Student: The target is a pentatricopeptide repeat-containing protein from Pentapetalae.

Target sequence: MKQVVQKARLTPRPVIVMKVMATLRANREIWKAVELIEFLERKGIPVGFESYELVVEGCLECCEYVLTGKVIVAMTERGFIPYIRVRQKVVEGLVNVNEFKLAYSVRESFAELGS

Starting nanobody: DVQLVESGGGLVQAGGSLRVSCAASGRTLSLNPMGWFRQAPGKEREFVAAIRFSDGSTYYADSVKGRFTISRDSAKNTVYLQMNSLKPEDTAVYYCAATSSSYYNLYASPRFILYWGQGTQVTVSS

In silico complex, binder last:
């Protein structure tokens, strides 16, 4: 929240947002990346599919499966569809940590896509 | 496998006091911050109070400031909400909420709160 966005006086370009998300992922600062998504969306600044994908991949790399499920719900509410590999990994991870309700919710979000 | 279990709700007279608690259980817990939301019938869930474990900072909704006190028992991953000078408008289901990052502002955006309890009913009669 007190990162690049707090210092920006103008709406950042999508490519800049993506580069910041990639850096946060690389540094395993995934909670900061999630806070950045929340902040940008509260400011009405669009967060694109590639930025969401970077954050989801980072969440999975850090084994934050509950957080991943929450981000995926936010993605689908924006009309973005995570890749099948990502969807399968998050459901598997949620089951492994006994988060069955969220795992079911994630699977059901994609049932109508012919999965 | 993290579970939040609230307890201590009930019926109390206006002007009375009640203490609710939330115990976290499950695998290795680094929950921070933890806090409370409430939901009255027909209304949206609203923020009540939060405590950040790392520095002990507390945050309160304006409607409860001065009447409610949030506290913690770090040895048990338990938070308490002491509710004094209760009013009928405090009647609601009180939900415990938690995340796993001290950098996440619990009261600013409930969307990415990781864990919710099942809730405990608090009813304040006039």
């Amino acid at each position: 929240m007190k990162q690049v966005v707090q210092k920006a006086r103008l709406t950042p370009r999508p490519v800049i947002v993506m580069k910041v998300m990639a850096t946060l992922r690389a540094n395993r600062e995934i909670w900061k990346a999630v806070e950045l998504i929340e902040f940008l969306e509260r400011k009405g600044i669009p967060v694109g599919f590639e930025s969401y994908e970077l954050v989801v991949e980072g969440c999975l790399e850090c084994c934050e499966y509950v957080l991943t499920g929450k981000v995926i719900v936010a993605m689908t509410e924006r009309g973005f569809i995570p890749y099948i590999r990502v969807r399968q990994k998050v459901v598997e991870g949620l089951v492994n940590v006994n988060e069955f309700k969220l795992a079911y919710s994630v699977r059901e979000s994609f049932a109508e896509l012919g999965s | 496998d993290v579970q939040l279990v609230e307890s201590g709700g009930g019926l109390v007279q206006a002007g009375g006091s009640l203490r609710v608690s939330c115990a976290a259980s499950g695998r290795t817990l680094s929950l921070n911050p933890m806090g409370w939301f409430r939901q009255a019938p027909g209304k949206e869930r609203e923020f009540v109070a939060a405590i950040r474990f790392s520095d002990g900072s507390t945050y309160y909704a304006d409607s409860v400031k001065g009447r409610f006190t949030i506290s913690r028992d770090s040895a048990k991953n338990t938070v308490y909400l002491q509710m004094n000078s209760l009013k009928p408008e405090d009647t609601a289901v009180y939900y415990c909420a938690a995340t796993s990052s001290s950098y996440y502002n619990l009261y600013a955006s409930p969307r990415f709160i990781l864990y919710w309890g099942q809730g405990t009913q608090v009813t304040v009669s006039s």

All structures and binding changes here are computed predictions, not measurements.

The first variant makes the edit S109A in the binder's CDR3 loop, where serine rests against target E38. What happens?

Tutor: It is predicted to be advantageous and becomes the best design so far. A109 touches target E35 as well as E38. Elsewhere, binder T99 meets target W31, binder R111 gains a backbone hydrogen bond to target E38, and binder F112 trades target E38 for I37. A methyl group probably suits the carbon stems of the two glutamates better than a hydroxyl does.

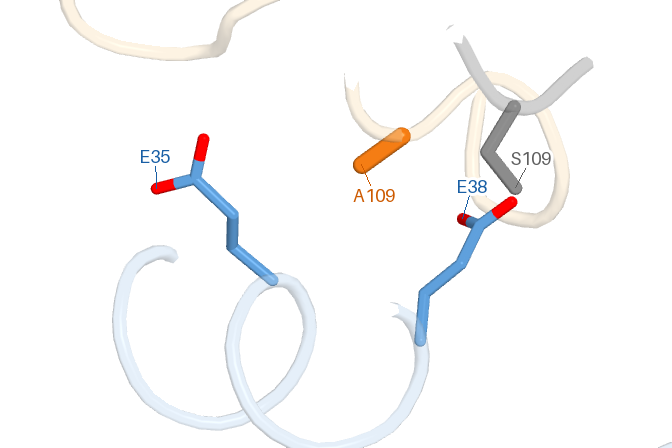
S109A beside target E35 and E38, with the old side chain gray, the new one orange and target residues blue. The close-ups each come from a single predicted structure, whose polar contacts are dashed; the description keeps to bonds found in a majority of the models.

Student: Keeping A109, what about F112A with Y115H, also in CDR3? F112 lies against target V34, I37, K70, V71 and A74, and Y115 against target V66.

Tutor: The pair is predicted to destabilize the complex and is dropped. Neither new residue holds a steady contact, and the binder sits differently. Alanine probably cannot fill the largely nonpolar patch that the phenyl ring covers, though losing the tyrosine may also matter.

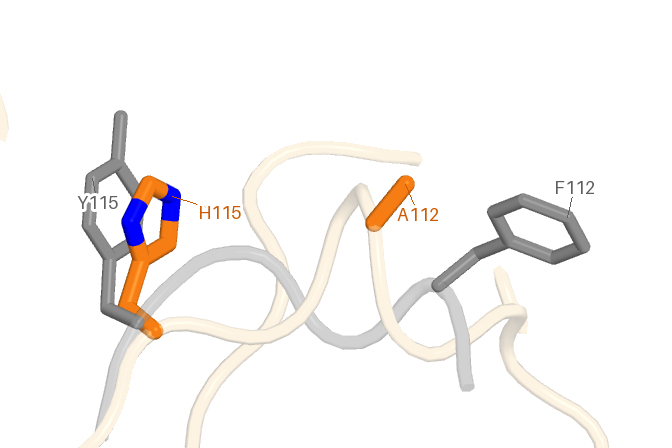
F112A and Y115H, with the earlier binder superimposed on the variant's pose.

Student: And S101F with Y107K? In CDR3, S101 touches target W31, while Y107 only grazes target R42.

Tutor: This is predicted to be severely damaging, so both edits are discarded. The binder cannot be placed reliably, leaving no new contacts to read. Phenylalanine may be too bulky beside target W31, and lysine may be repelled by target R42.

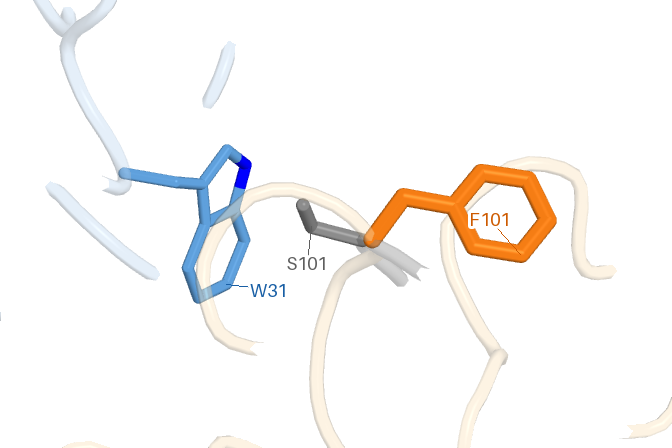
S101F near target W31, with the variant superimposed on the earlier pose.

Student: What about S101G with L114P? S101 touches target W31, and L114, further along CDR3, touches target W31, V66 and L67.

Tutor: Together they are predicted to stabilize the complex, and both carry forward. G101 only brushes target W31, P114 keeps target W31 and V66, and binder S100 gains a hydrogen bond to target E64. Glycine allows unusual backbone angles while proline restricts them, so the loop may settle into a better fit. Neither edit can take the credit alone.

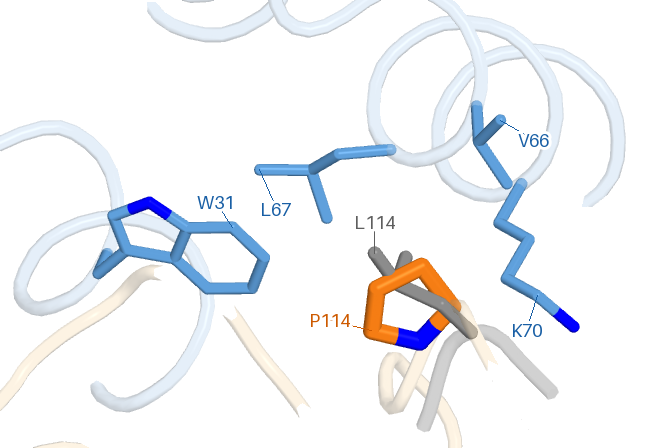
L114P beside target W31, V66, L67 and K70.

Student: Next come Y103S and R111K in CDR3. Y103 has no lasting target contact. R111 leans on target E38 and forms salt bridges with E38 and E41.

Tutor: The variant is predicted to be advantageous, making it the best design so far. S103 lightly touches target K32 and E35. K111 lies against target E38 with a backbone hydrogen bond, but the salt bridges are gone, so the contacts do not readily explain the gain. Shedding an unused ring might help.

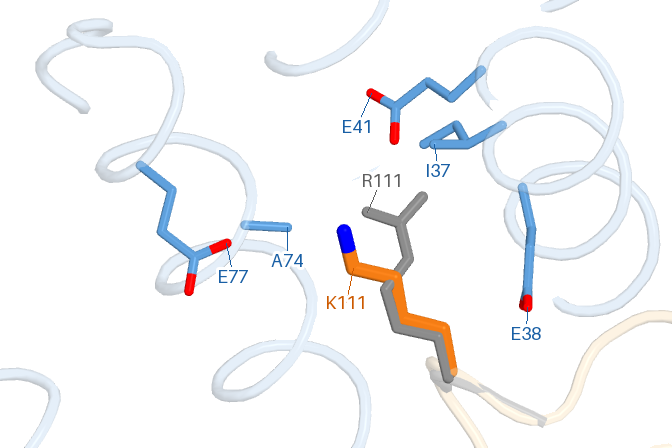
R111K with target I37, E38, E41, A74 and E77.

Student: From there, what do G101S and A108R do? G101 skims target W31, and A108 in CDR3 has a backbone hydrogen bond to target R42.

Tutor: They are predicted to destabilize the complex greatly and are not kept. S101 presses on target W31 and R108 retains the bond to target R42, but binder N105 loses its backbone hydrogen bond to target E35. Serine may nudge the loop aside, or the new arginine may sit poorly beside the target's positive charge.

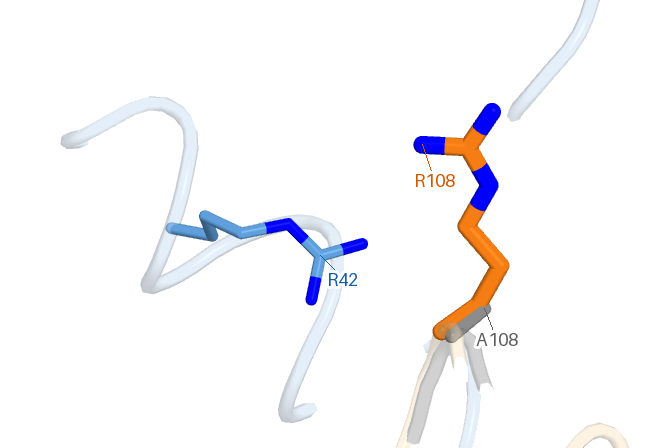
A108R beside target R42.

Student: How about I113W with Y115K? I113 in CDR3 makes a backbone hydrogen bond to target K70, and Y115 rests on target V66.

Tutor: These edits are predicted to be very damaging, and the best design so far stands. No dependable pose emerges. Tryptophan could crowd the backbone near target K70, and charged lysine seems a poor partner for the target's valine.

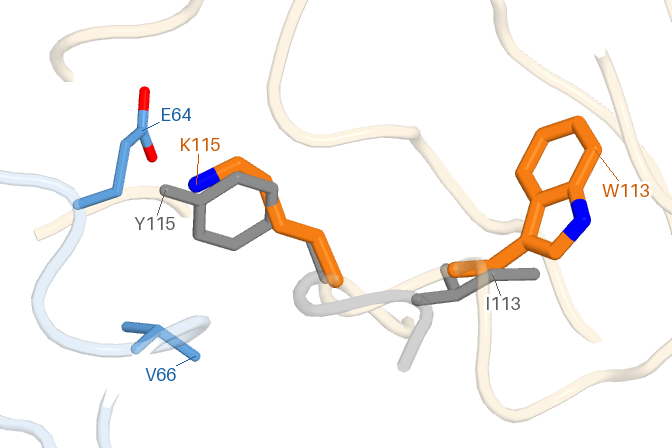
I113W and Y115K near target E64 and V66, with the variant overlaid on the earlier pose.

Student: Suppose the edits are G101E and I113V. G101 has its faint contact with target W31, and I113 its backbone bond to target K70.

Tutor: That combination is predicted to destabilize the complex strongly and is set aside. The binder shifts, with E101 against target W31 and V113 only just reaching target K70. Binder S100 loses its bond to target E64, and binder F112 loses target E38. Making room for glutamate may displace the loop, though valine could contribute.

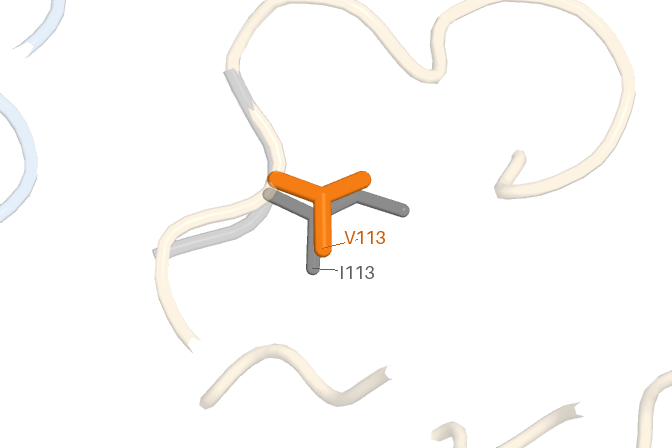
The binder edit I113V.

Student: What about S100G alone? This CDR3 serine hydrogen-bonds to target E64.

Tutor: It is predicted to be tolerated, with essentially no change, so the best design so far keeps serine. G100 makes a backbone hydrogen bond to target W31, and binder Y115 now bonds to target E64. These new interactions plausibly offset the lost one.

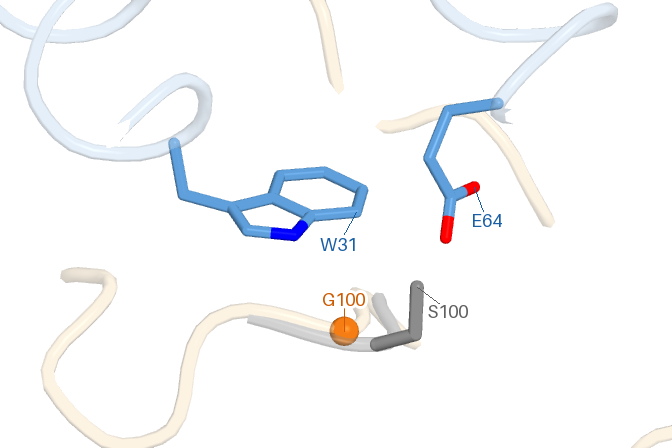
S100G with target W31 and E64.

Student: And S100G together with G101S, starting again from S100 bonded to target E64 and G101 grazing target W31?

Tutor: This pair is predicted to be damaging and is left behind. G100 now makes only slight contact with target W31, while S101 sits against it. Since S100G alone is neutral, the comparison points to G101S, at least in this setting. A side chain at binder position 101 may hold the neighboring backbone away from the target.

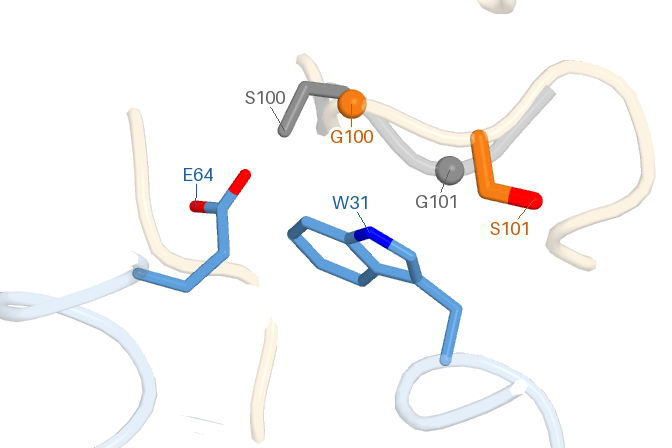
S100G and G101S with target W31 and E64.

Student: What happens with Y104F and F112L? Y104 in CDR3 touches target W31, V34 and E35. F112 now touches target V34, I37, E38, K70, V71 and A74.

Tutor: The variant is predicted to be highly damaging and is dropped. Its placement is too uncertain to assign contacts. Leucine is nonpolar but lacks the flat ring that probably fits between the target's helices. The missing hydroxyl at binder position 104 may matter too.

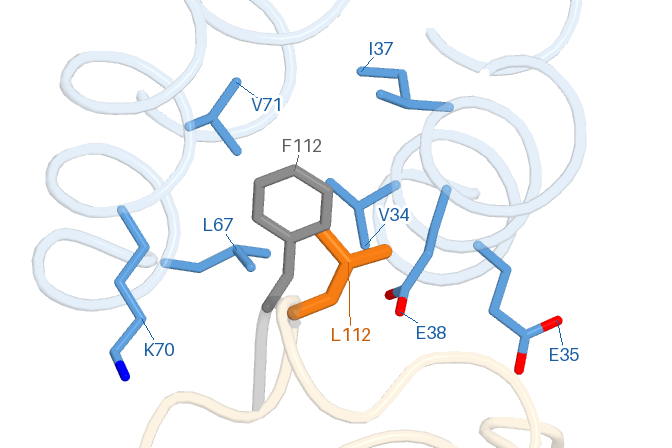
F112L overlaid on the earlier pose, among target residues including V34, I37, E38, K70 and V71.

Student: And T99S with F112I? T99, early in CDR3, contacts target W31, and F112 occupies that same patch around target V34 and V71.

Tutor: They are predicted to destabilize the complex severely, so neither stays. There is again no trustworthy pose. Isoleucine branches close to the backbone and may fit the ring's space poorly, while serine lacks a methyl group that threonine can offer target W31.

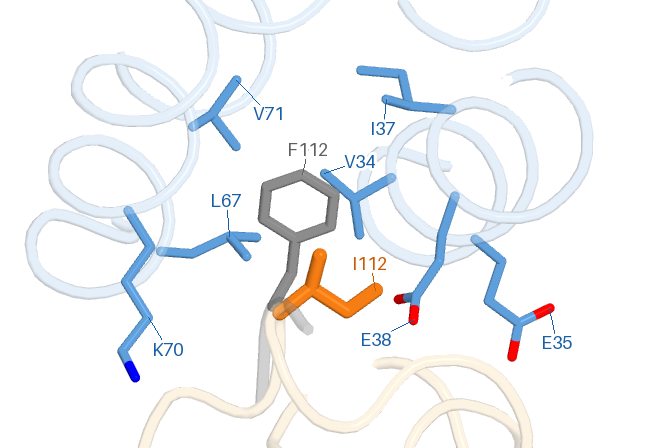
F112I overlaid on the earlier pose, near target residues including V34, I37, E38, K70 and V71.

Student: What of S103L with I113F? S103 brushes target K32 and E35, and I113 has the backbone bond to target K70.

Tutor: This is predicted to be very damaging and is not carried forward. The binder finds no convincing position, so any reason is tentative. Leucine puts a larger, greasy group beside charged target residues, and phenylalanine might distort the loop next to binder F112.

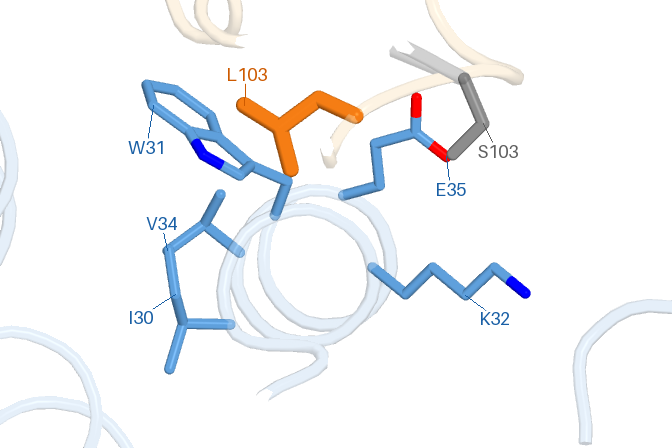
S103L overlaid on the earlier pose, beside target I30, W31, K32, V34 and E35.

Student: How do K111D and F112P fare? K111 touches target E38 and shares a backbone hydrogen bond with it, while F112 covers its patch on the target's helices.

Tutor: They are predicted to destabilize the complex greatly and are discarded. The binder adopts another pose, in which neither residue keeps a lasting contact. Aspartate is probably repelled by target E38 and E41, while proline removes the ring and constrains the backbone.

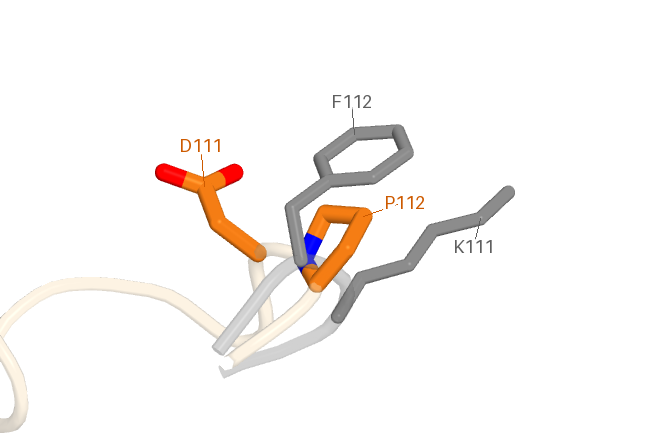
K111D and F112P, with the earlier binder superimposed on the variant's pose.

Student: What about P33Q, in the binder's CDR1? That proline has no consistent contact with the target.

Tutor: This single edit is predicted to be severely damaging, so proline stays. Q33 has no consistent contact either, yet the interface changes. Binder T99 loses target W31, and binder Y104 and N105 both lose target E35. Binder A108 and P110 gain contacts with target E35 and E38 respectively, and binder D1 comes near the like charge of target E99. The proline probably supports the shape of CDR3 indirectly.

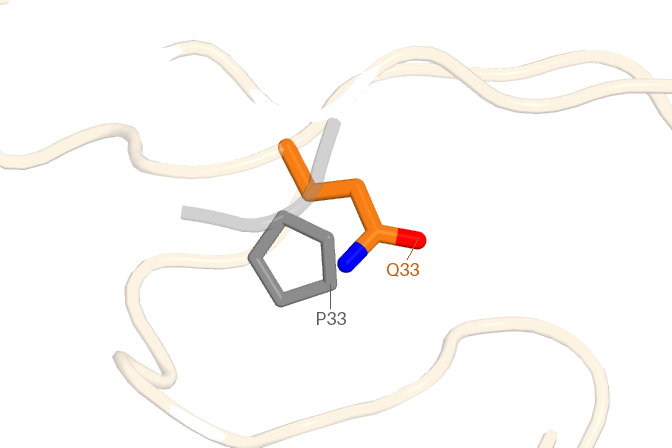
The binder edit P33Q.

Student: And N105H with F112Y? N105 in CDR3 has a backbone hydrogen bond to target E35, and F112 lies among target V34, I37, E38, K70, V71 and A74.

Tutor: The pair is predicted to destabilize the complex strongly and is not adopted. No reliable arrangement is found. Tyrosine may push a hydroxyl into nonpolar surroundings, or histidine may disturb the loop near target E35.

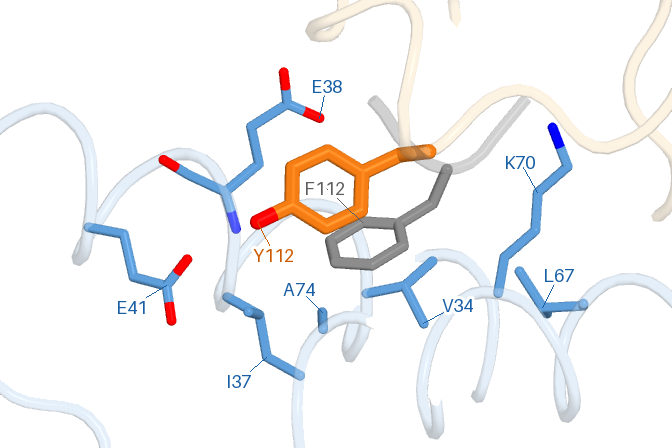
F112Y overlaid on the earlier pose, among target V34, I37, E38, E41, L67, K70 and A74.

Student: Which design is best overall?

Tutor: The one carrying S101G, Y103S, S109A, R111K and L114P. Together these edits are predicted to stabilize the complex greatly relative to the start, and the interface is modelled with confidence.

Final sequence: DVQLVESGGGLVQAGGSLRVSCAASGRTLSLNPMGWFRQAPGKEREFVAAIRFSDGSTYYADSVKGRFTISRDSAKNTVYLQMNSLKPEDTAVYYCAATSGSSYNLYAAPKFIPYWGQGTQVTVSS

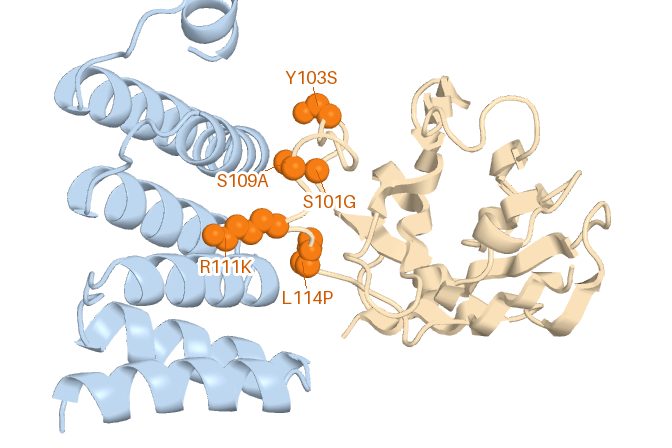
The whole final complex, with the target pale blue, the binder pale orange and side chains that differ from the start as orange spheres.

Student: So what does this target want from a binder?

Tutor: The predictions favor a CDR3 that fits closely against the target's helices. Binder F112 sets a phenyl ring among target V34, I37, K70, V71 and A74. Every variant replacing it fares worse, although each includes a second edit. Binder T99, Y104 and P114 offer nonpolar surface to target W31, while binder P114 and Y115 cover target V66.

Backbone hydrogen bonds link binder N105, A108, K111 and I113 to target E35, R42, E38 and K70 respectively. Around them, the predictions favor small binder residues: alanine at 109, glycine at 101, and serine or glycine at 100. Serine at 103 and lysine at 111 are favored as a pair.

Paired edits suggest avoiding bulk at binder positions 101 and 108, aromatic rings at 113, negative charge at 111 and replacement of Y115. The predictions also favor keeping binder P33, which appears to support the interface without being part of it.